Nanobody variants against a Bacteroidota MmcQ/YjbR family protein

A phenylalanine on a β-strand is the landmark of the site studied here, which belongs to an MmcQ/YjbR family DNA-binding protein from Bacteroidota. Hydrophobic residues from neighbouring strands, loops and helices surround it. The binder was a nanobody (VHH) of 119 residues. Every structure and binding outcome described below was predicted by computation, and none was measured.

Target sequence: MWKKPPFGPDTLVFKIGGKIFLLVGLDQIDELRFNVKCNPERAIELREKYEHTVLPGYHMNKKHWNTIIANRELDDKKLEELILHSYSLIMESLPTKIKQEIKGGS

Starting nanobody: QVQLVESGGGLVQPGGSLRLSCAASGFTLLILAMYWVRQAPGKGPEWLSHMNIIGSNAKYTDSVKGRFTISRDNAKNTLYLQMNSLKPDDTAVYYCVALALGGGIYWYWGQGTQVTVSS

Computed backbone of the complex, before any changes:
């Protein structure tokens, strides 16, 4: 409907337990990008395999974060997998009490 | 066939309450966030609230904080907006909006439900 949604910030920030697991850039309506945490060895493998689609994390720690360009060769199932991988890594990194509160409260 | 269907609108007196529902269907892919947006007569769209479907983060615009509560039922893929202490200024068409995967990341809009707050 609109060129750019008139609603909210230009970047959506997704957190679990106070930590970021996903950033979605909304400022480039033609080429949406998102930042996800990734296992460092896998991050390198993905950048090598998809060198024009999986990039070192923009404004994030480049060892642990990738920037994904959503409209290229990665299919939707793979995009979902990368997002959920990031969620899992952040969830595993949380203090045990916080993890229990999230799992128990849901 | 992606579809968002709002319901629960209607006529209510000032100070009253309504609960809006938004049923999401046809999404075979991850929904990232769901939103409530309203449009009053003669005005542009107003962002009210959103909830990240993954995680526990909900946000509200200042004019509805403390009066409106966004919630969801992931098992039913349904978003809710509990609206309390309604004012005539809340009269609008209320839209459910989803940000979801689908060959990229896209916005999906519902058809809207009318809320009228009047004596």

Residues are numbered sequentially along each chain, without an antibody numbering scheme. Each step applied one or two swaps to the parent, meaning the best design up to that point, and was compared with it.

Step 1. N52Y and G55I altered CDR2. Binder Asn52 had hydrogen-bonded to the backbone of target Val13 and packed against Phe14, while Gly55 grazed target Lys15, Ile16 and Tyr87. The predicted verdict was greatly reduced binding, and the parent was kept. No reliable pose emerged. Either larger side chain may have crowded the target strand.

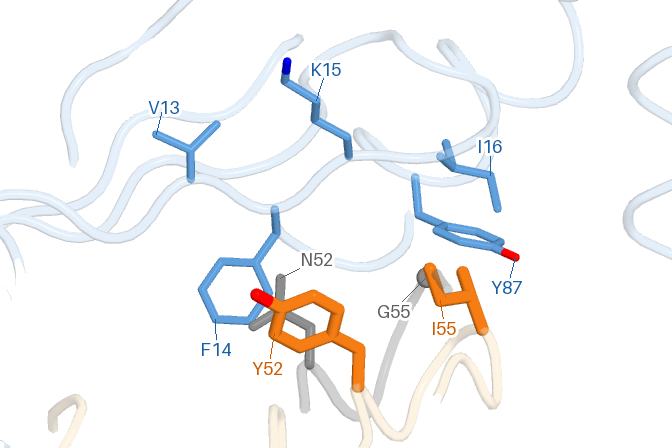
N52Y and G55I with target Val13, Phe14 and Tyr87; in the close-ups, old side chains are gray, new ones orange and target residues blue. The close-ups each come from a single predicted structure, whose polar contacts are dashed; the text goes by what most predictions agree on, which may be fewer bonds.

Step 2. L29M in CDR1 replaced a leucine resting on target Asp76, and L101F in CDR3 replaced one lying against target Leu79 and Glu80. With this pair, modelled binding suffered badly, and both were dropped. The variant could not be placed with confidence, leaving no contacts to show which swap was responsible.

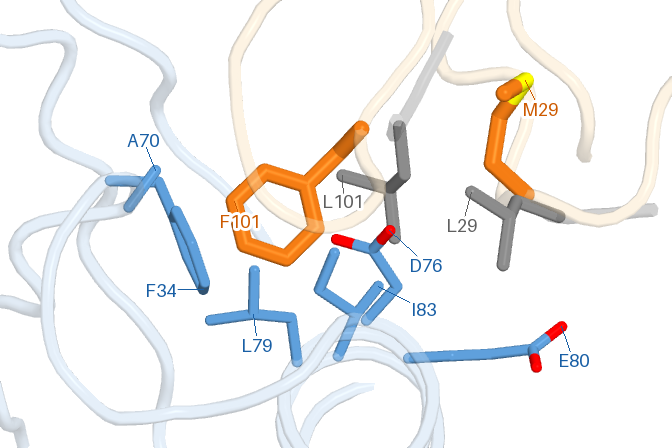
L101F and L29M laid onto the parent's pose, with target Asp76, Leu79 and Glu80.

Step 3. G103R changed a CDR3 glycine whose backbone hydrogen-bonded to target Asp76. Predicted affinity turned out higher, and the variant became the parent. Arg103 kept that bond and added others to the backbone of target Arg72 and Leu74. The pose shifted: binder Leu101 left target Glu80 for Leu32 and Phe34, and binder Ile105 reached target Leu26. Binder Trp47 lost target Phe7, and Asn52 lost its bond to Val13. Arginine's long reach and affinity for backbone carbonyls probably helped anchor the loop.

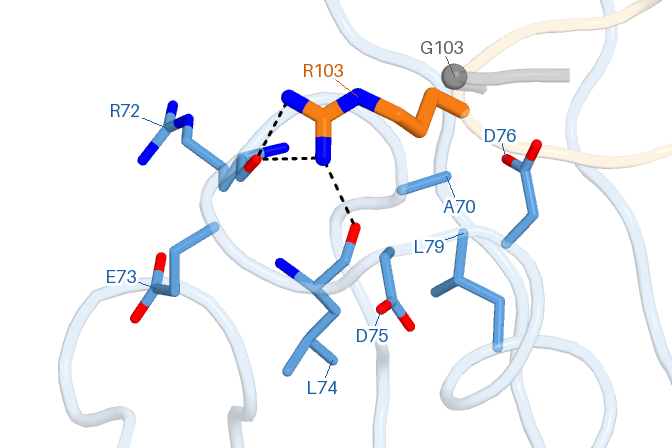
G103R with target Arg72, Leu74 and Asp76.

Step 4. L101I changed the CDR3 leucine that now touched target Leu32, Phe34 and Ile83. This variant was predicted to bind more tightly than the parent and replaced it. Ile101 packed against target Val24 and Ile83, while binder Ile105 lost target Leu26. Since the two side chains are isomers, shape was the likely cause, with branching nearer the backbone suiting this hydrophobic patch.

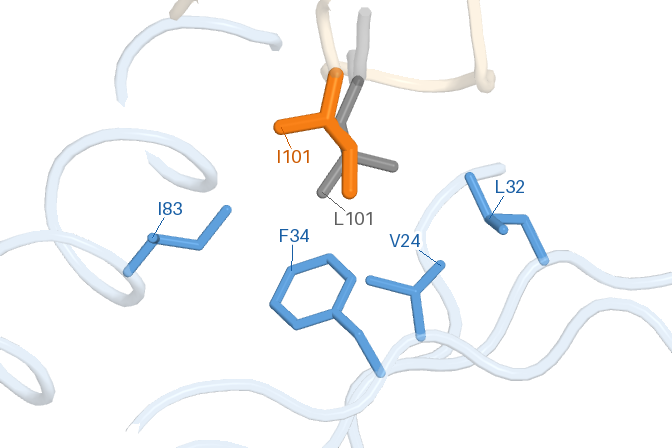
L101I with target Val24, Leu32, Phe34 and Ile83.

Step 5. L30F replaced a CDR1 leucine packed against target Glu80 and Ile83, and N57V replaced a CDR2 asparagine that brushed target Lys15. After these swaps, the binder showed a large loss in computed affinity, and neither was retained. No dependable pose was found. A rigid ring may have fitted poorly against the target helix, but the valine could also have been responsible.

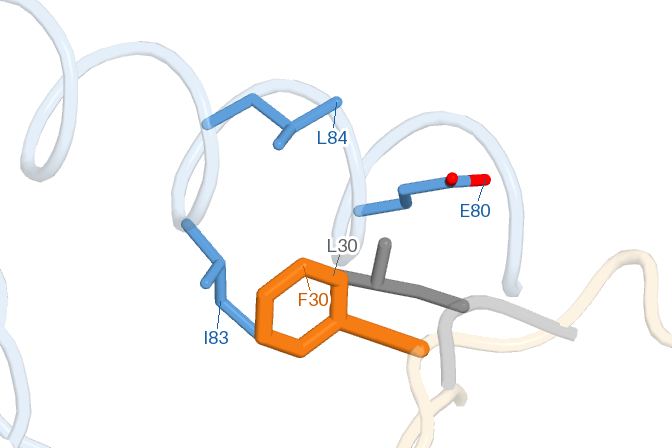
L30F with target Glu80, Ile83 and Leu84.

Step 6. G55R acted alone on the CDR2 glycine that lightly touched target Ile16 and Tyr87. The computed verdict was sharply reduced binding, so the parent stood. The complex had no well-defined pose. Glycine takes little room and permits unusual backbone angles, and the loop may have needed either property.

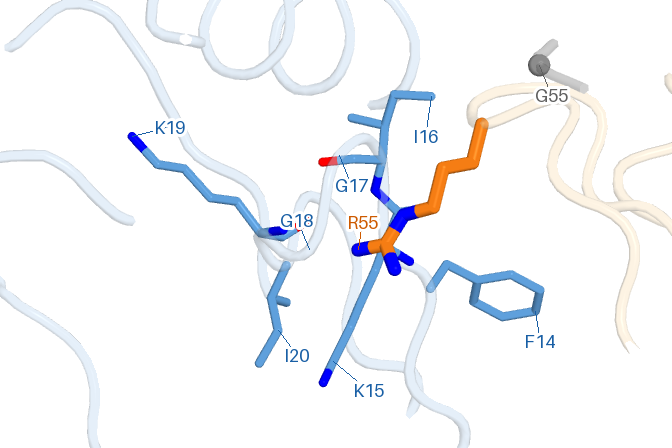
G55R laid onto the parent's pose, with target Lys15, Ile16 and Gly17.

Step 7. G55R was paired with G104H in CDR3. Binder Gly55 had skimmed target Ile16 and Tyr87, and Gly104 had skimmed target Leu32. Here predicted binding suffered severely, and the pair was discarded. Again no pose was trustworthy. Because G55R alone had been enough for such a loss, little could be learned about the histidine.

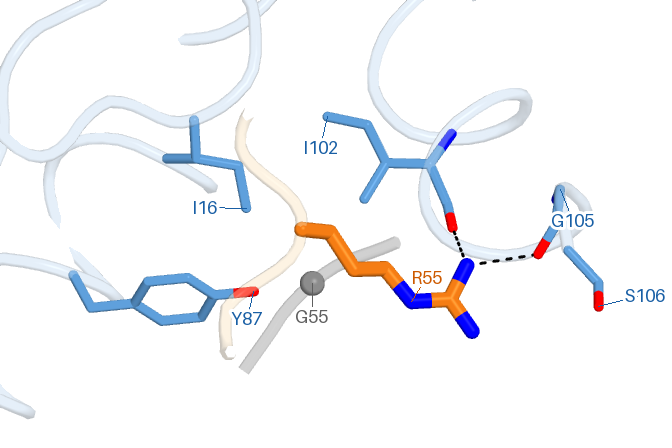
G55R with target Ile16, Tyr87 and Ile102.

Step 8. I54Y and G55I changed adjacent CDR2 residues. Binder Ile54 had packed against target Phe21 and Tyr87, with Gly55 just reaching Ile16 and Tyr87. Modelled affinity turned out far lower, and the parent remained. The variant had no convincing placement. Every replacement of Gly55 had accompanied a large predicted loss, which suggested that the glycine mattered and left the tyrosine's effect unknown.

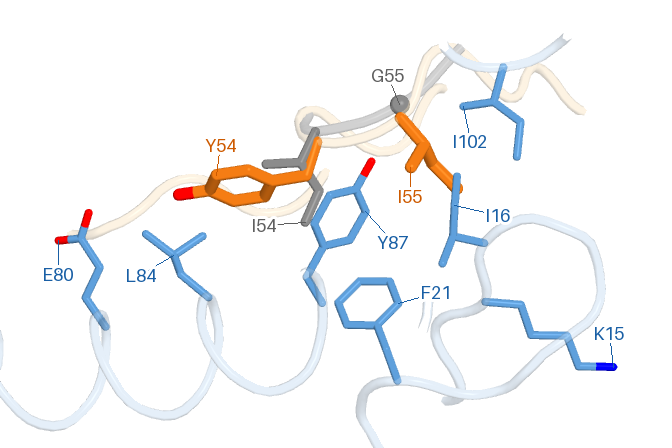
I54Y and G55I laid onto the parent's pose, with target Ile16, Phe21 and Tyr87.

Step 9. I105M replaced a CDR3 isoleucine in contact with target Val24 and Leu32. The variant was predicted to bind less tightly than the parent and was set aside. Met105 kept target Leu32 and exchanged Val24 for Leu26, while binder Ile101 lost target Ile83. A flexible, unbranched chain may have braced the loop less well than a branched one.

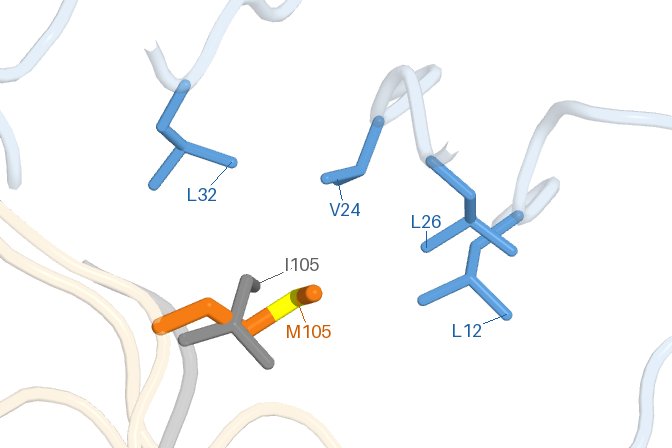
I105M with target Val24, Leu26 and Leu32.

Step 10. Y35N changed a tyrosine at the end of CDR1 that had no consistent contact with the target. After the swap, the binder showed a steep loss in predicted affinity, and the tyrosine was kept. No reliable pose was obtained, and the parent's contacts did not explain the result. The ring may have supported neighbouring binder residues.

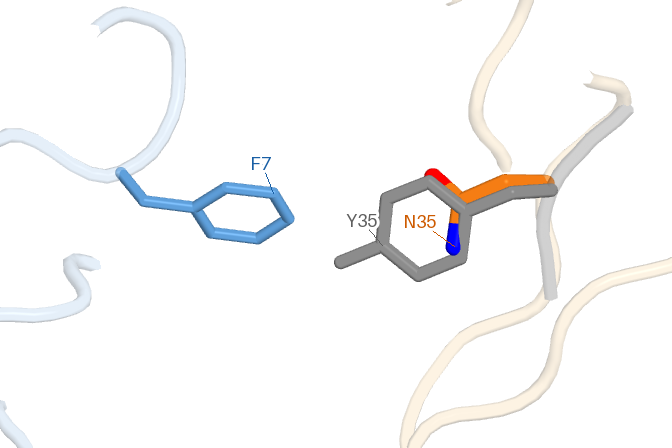
Y35N laid onto the parent's pose, with target Phe7.

Step 11. N57G removed the CDR2 side chain that brushed target Lys15, and W107F replaced a CDR3 tryptophan packed against target Phe7. The predicted verdict was improved binding, and both were carried forward. Gly57 made no lasting contact, but its neighbour Ser56 gained a backbone-to-backbone hydrogen bond with target Lys15. Phe107 lay against target Lys3, Lys4 and Pro5, and binder Pro45 and Trp109 picked up target Trp2. A more flexible CDR2 or a smaller ring beside the target's N-terminal loop could each have helped.

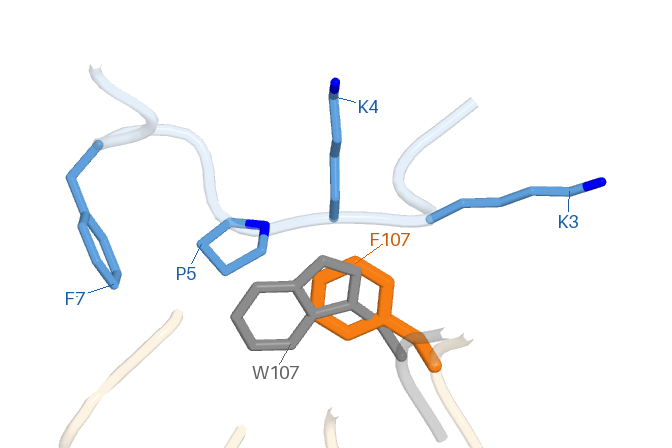
W107F with target Lys3, Lys4, Pro5 and Phe7.

Step 12. L32I changed a CDR1 leucine touching target Phe14 and Leu22, and I54W changed the CDR2 isoleucine on target Phe21. Computed binding suffered, and the parent was retained. Binder Ile32 kept only Phe14. Trp54 spread over target Phe21, Leu84 and Tyr87, but the bond between binder Ser56 and target Lys15 disappeared. The broader aromatic contact apparently did not offset these losses, although the swaps were not separated.

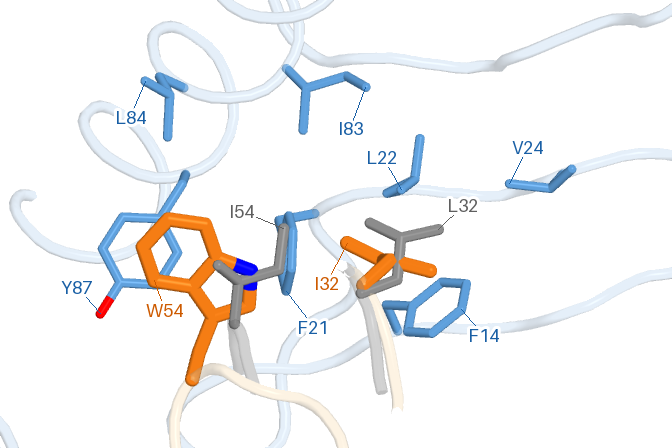
I54W and L32I with target Phe14, Phe21, Leu22 and Tyr87.

Step 13. L30K and L32P replaced two CDR1 leucines, the first packed against target Glu80 and Ile83, the second against target Phe14 and Leu22. Predicted affinity turned out much lower, and both were rejected. The binder found no definite pose. Lysine would put a charge beside Ile83, even with Glu80 nearby, and proline would constrain the backbone; either could have disrupted packing.

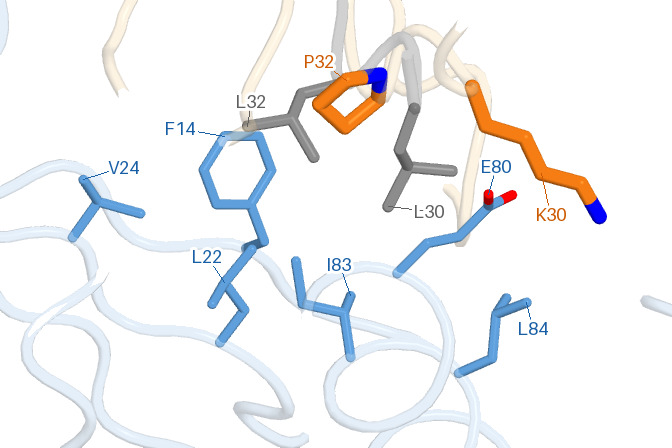
L30K and L32P with target Phe14, Leu22, Glu80 and Ile83.

Step 14. L29Y changed the CDR1 leucine resting on target Asp76. The variant was predicted to bind far less tightly than the parent, which stayed in place. No credible pose was available to explain this. Together with the methionine variant of step 2, which carried a second swap, it suggested a preference for leucine's compact shape.

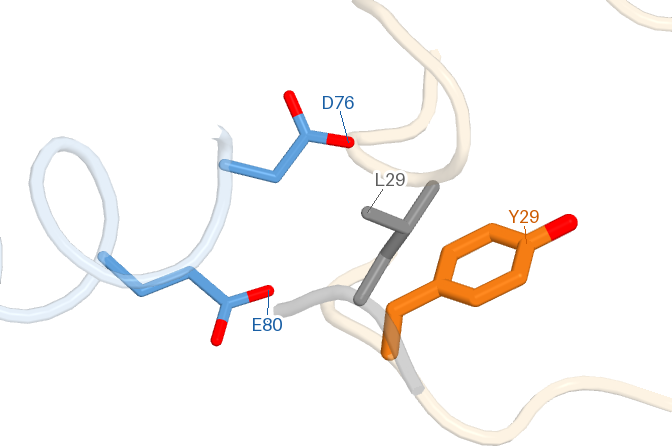
L29Y with target Asp76 and Glu80.

Step 15. I105L and Y106R altered CDR3, where Ile105 had packed against target Leu32 and Tyr106 had no regular target contact. After these swaps, the binder showed a gain in modelled affinity and became the parent. In a shifted pose, Leu105 touched target Leu32, Phe34 and Ala70, and its backbone hydrogen-bonded to Asn71; Arg106 only grazed target Leu32. Binder Leu30 gained a backbone hydrogen bond to target Glu80, binder Leu32 reached Ile83, and Ala33 reached Phe14, while Trp47 lost target Lys4, Pro5 and Pro6. Better seating of both loops was a plausible cause, but neither swap was tested alone.

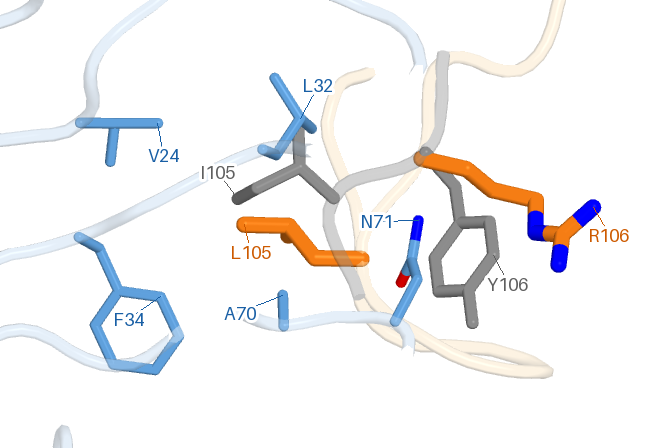
I105L and Y106R, with the old binder laid onto the new pose, beside target Leu32, Phe34, Ala70 and Asn71.

Step 16. G104L replaced a CDR3 glycine whose backbone now hydrogen-bonded to target Asp76. The computed verdict was heavily reduced binding, and the glycine stayed. Leu104 packed against target Asn71 but lacked the Asp76 bond. Binder Leu30 lost its bond to target Glu80, Tyr35 lost Phe7 and Pro45 lost Pro6, although Trp47 gained Pro5. Making room for a side chain probably disturbed the wider interface.

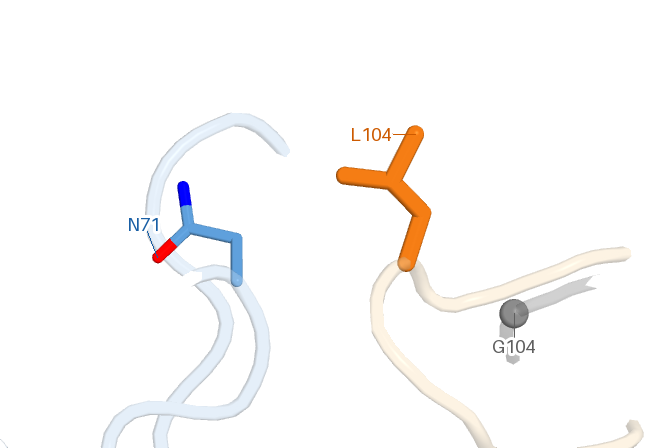
G104L, with the old binder laid onto the new pose, beside target Asn71.

Step 17. N52S shortened the CDR2 asparagine that again bonded to the backbone of target Val13 and packed against Phe14. G102L replaced a CDR3 glycine at the fringe of target Asp76. Predicted binding suffered greatly, and neither was kept. Ser52 retained Phe14 but lost the hydrogen bond, and Leu102 still scarcely touched Asp76. Binder Trp47 slid from target Phe7 and Gly8 to Pro5 and Pro6, and Pro45 lost Pro6. Serine may have been too short to reach the strand, though the leucine could also have strained CDR3.

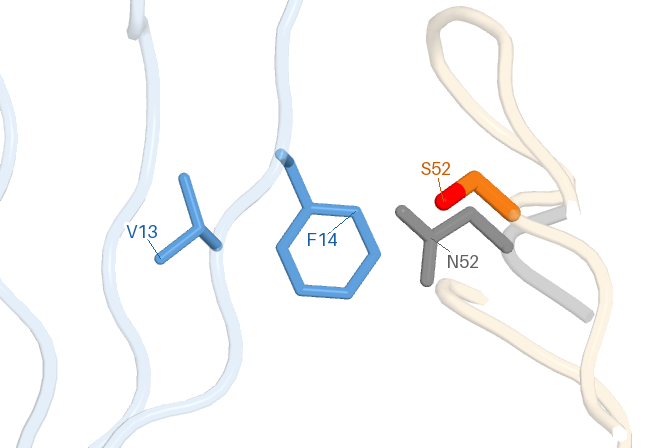
N52S with target Val13 and Phe14.

Step 18. G104S gave a small polar side chain to the CDR3 glycine bonded to target Asp76. Computed affinity turned out lower, and the parent was kept. Ser104 preserved that bond, packed against target Asn71 and hydrogen-bonded to the backbone of Ala70 and Asn71. However, binder Leu105 lost its Ala70 contact and its Asn71 bond, and Trp47 lost target Pro9. Serine appeared to compete with its neighbour, disturbing the fit less than leucine had.

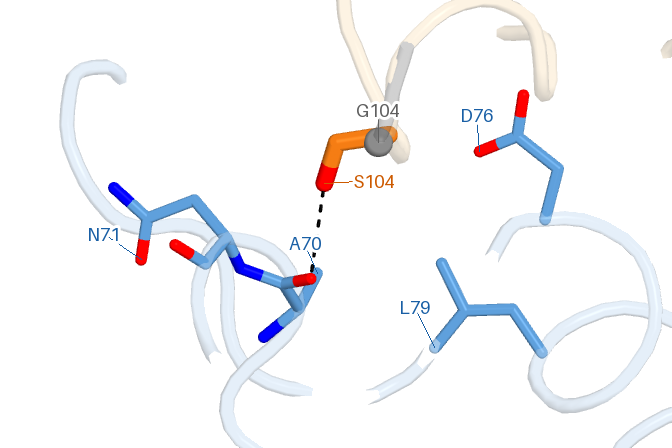
G104S with target Ala70, Asn71 and Asp76.

The best design was the one from step 15, carrying N57G, L101I, G103R, I105L, Y106R and W107F. It was predicted to bind far better than the starting nanobody, with a confidently modelled interface.

Final nanobody: QVQLVESGGGLVQPGGSLRLSCAASGFTLLILAMYWVRQAPGKGPEWLSHMNIIGSGAKYTDSVKGRFTISRDNAKNTLYLQMNSLKPDDTAVYYCVALAIGRGLRFYWGQGTQVTVSS

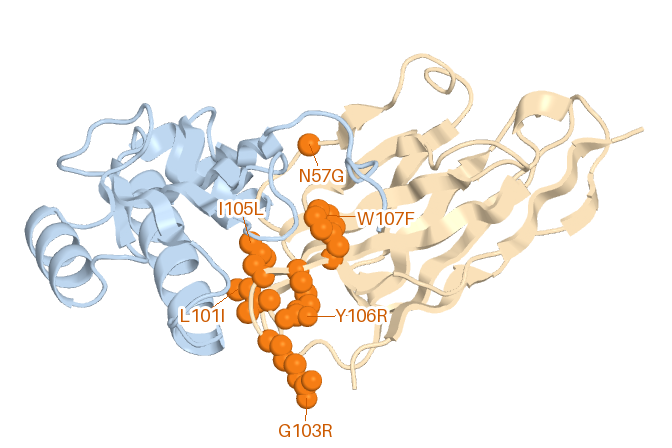
The final complex, with the target pale blue, the binder pale orange and side chains that differ from the start shown as orange spheres.

The predictions favored a binder that covered this site with moderately sized hydrophobic side chains. Binder Leu32, Ala33 and Ile54 met target Phe14, beside which Asn52 hydrogen-bonded to the strand backbone. Binder Leu29, Leu30 and Ile101 supplied branched aliphatic groups along the target helix from Asp76 to Leu84, and Leu105 did so against target Leu32, Phe34 and Ala70. Aromatic binder residues Tyr35, Trp47, Phe107 and Trp109 gathered around target Phe7. Arginine was favored at binder position 103, although in the final model only its backbone bond to target Asp76 remained, alongside that of Gly104.

The predictions disfavored replacing binder Gly55 or Gly104, trading Tyr35 for asparagine, and placing tyrosine at position 29 or methionine at 105. Evidence against other residues at binder positions 30, 32, 52, 54 and 102 was less direct, since it came only from paired swaps. Overall, they favored close shape matching with backbone hydrogen bonds intact, rather than extra contacts gained at a neighbour's expense.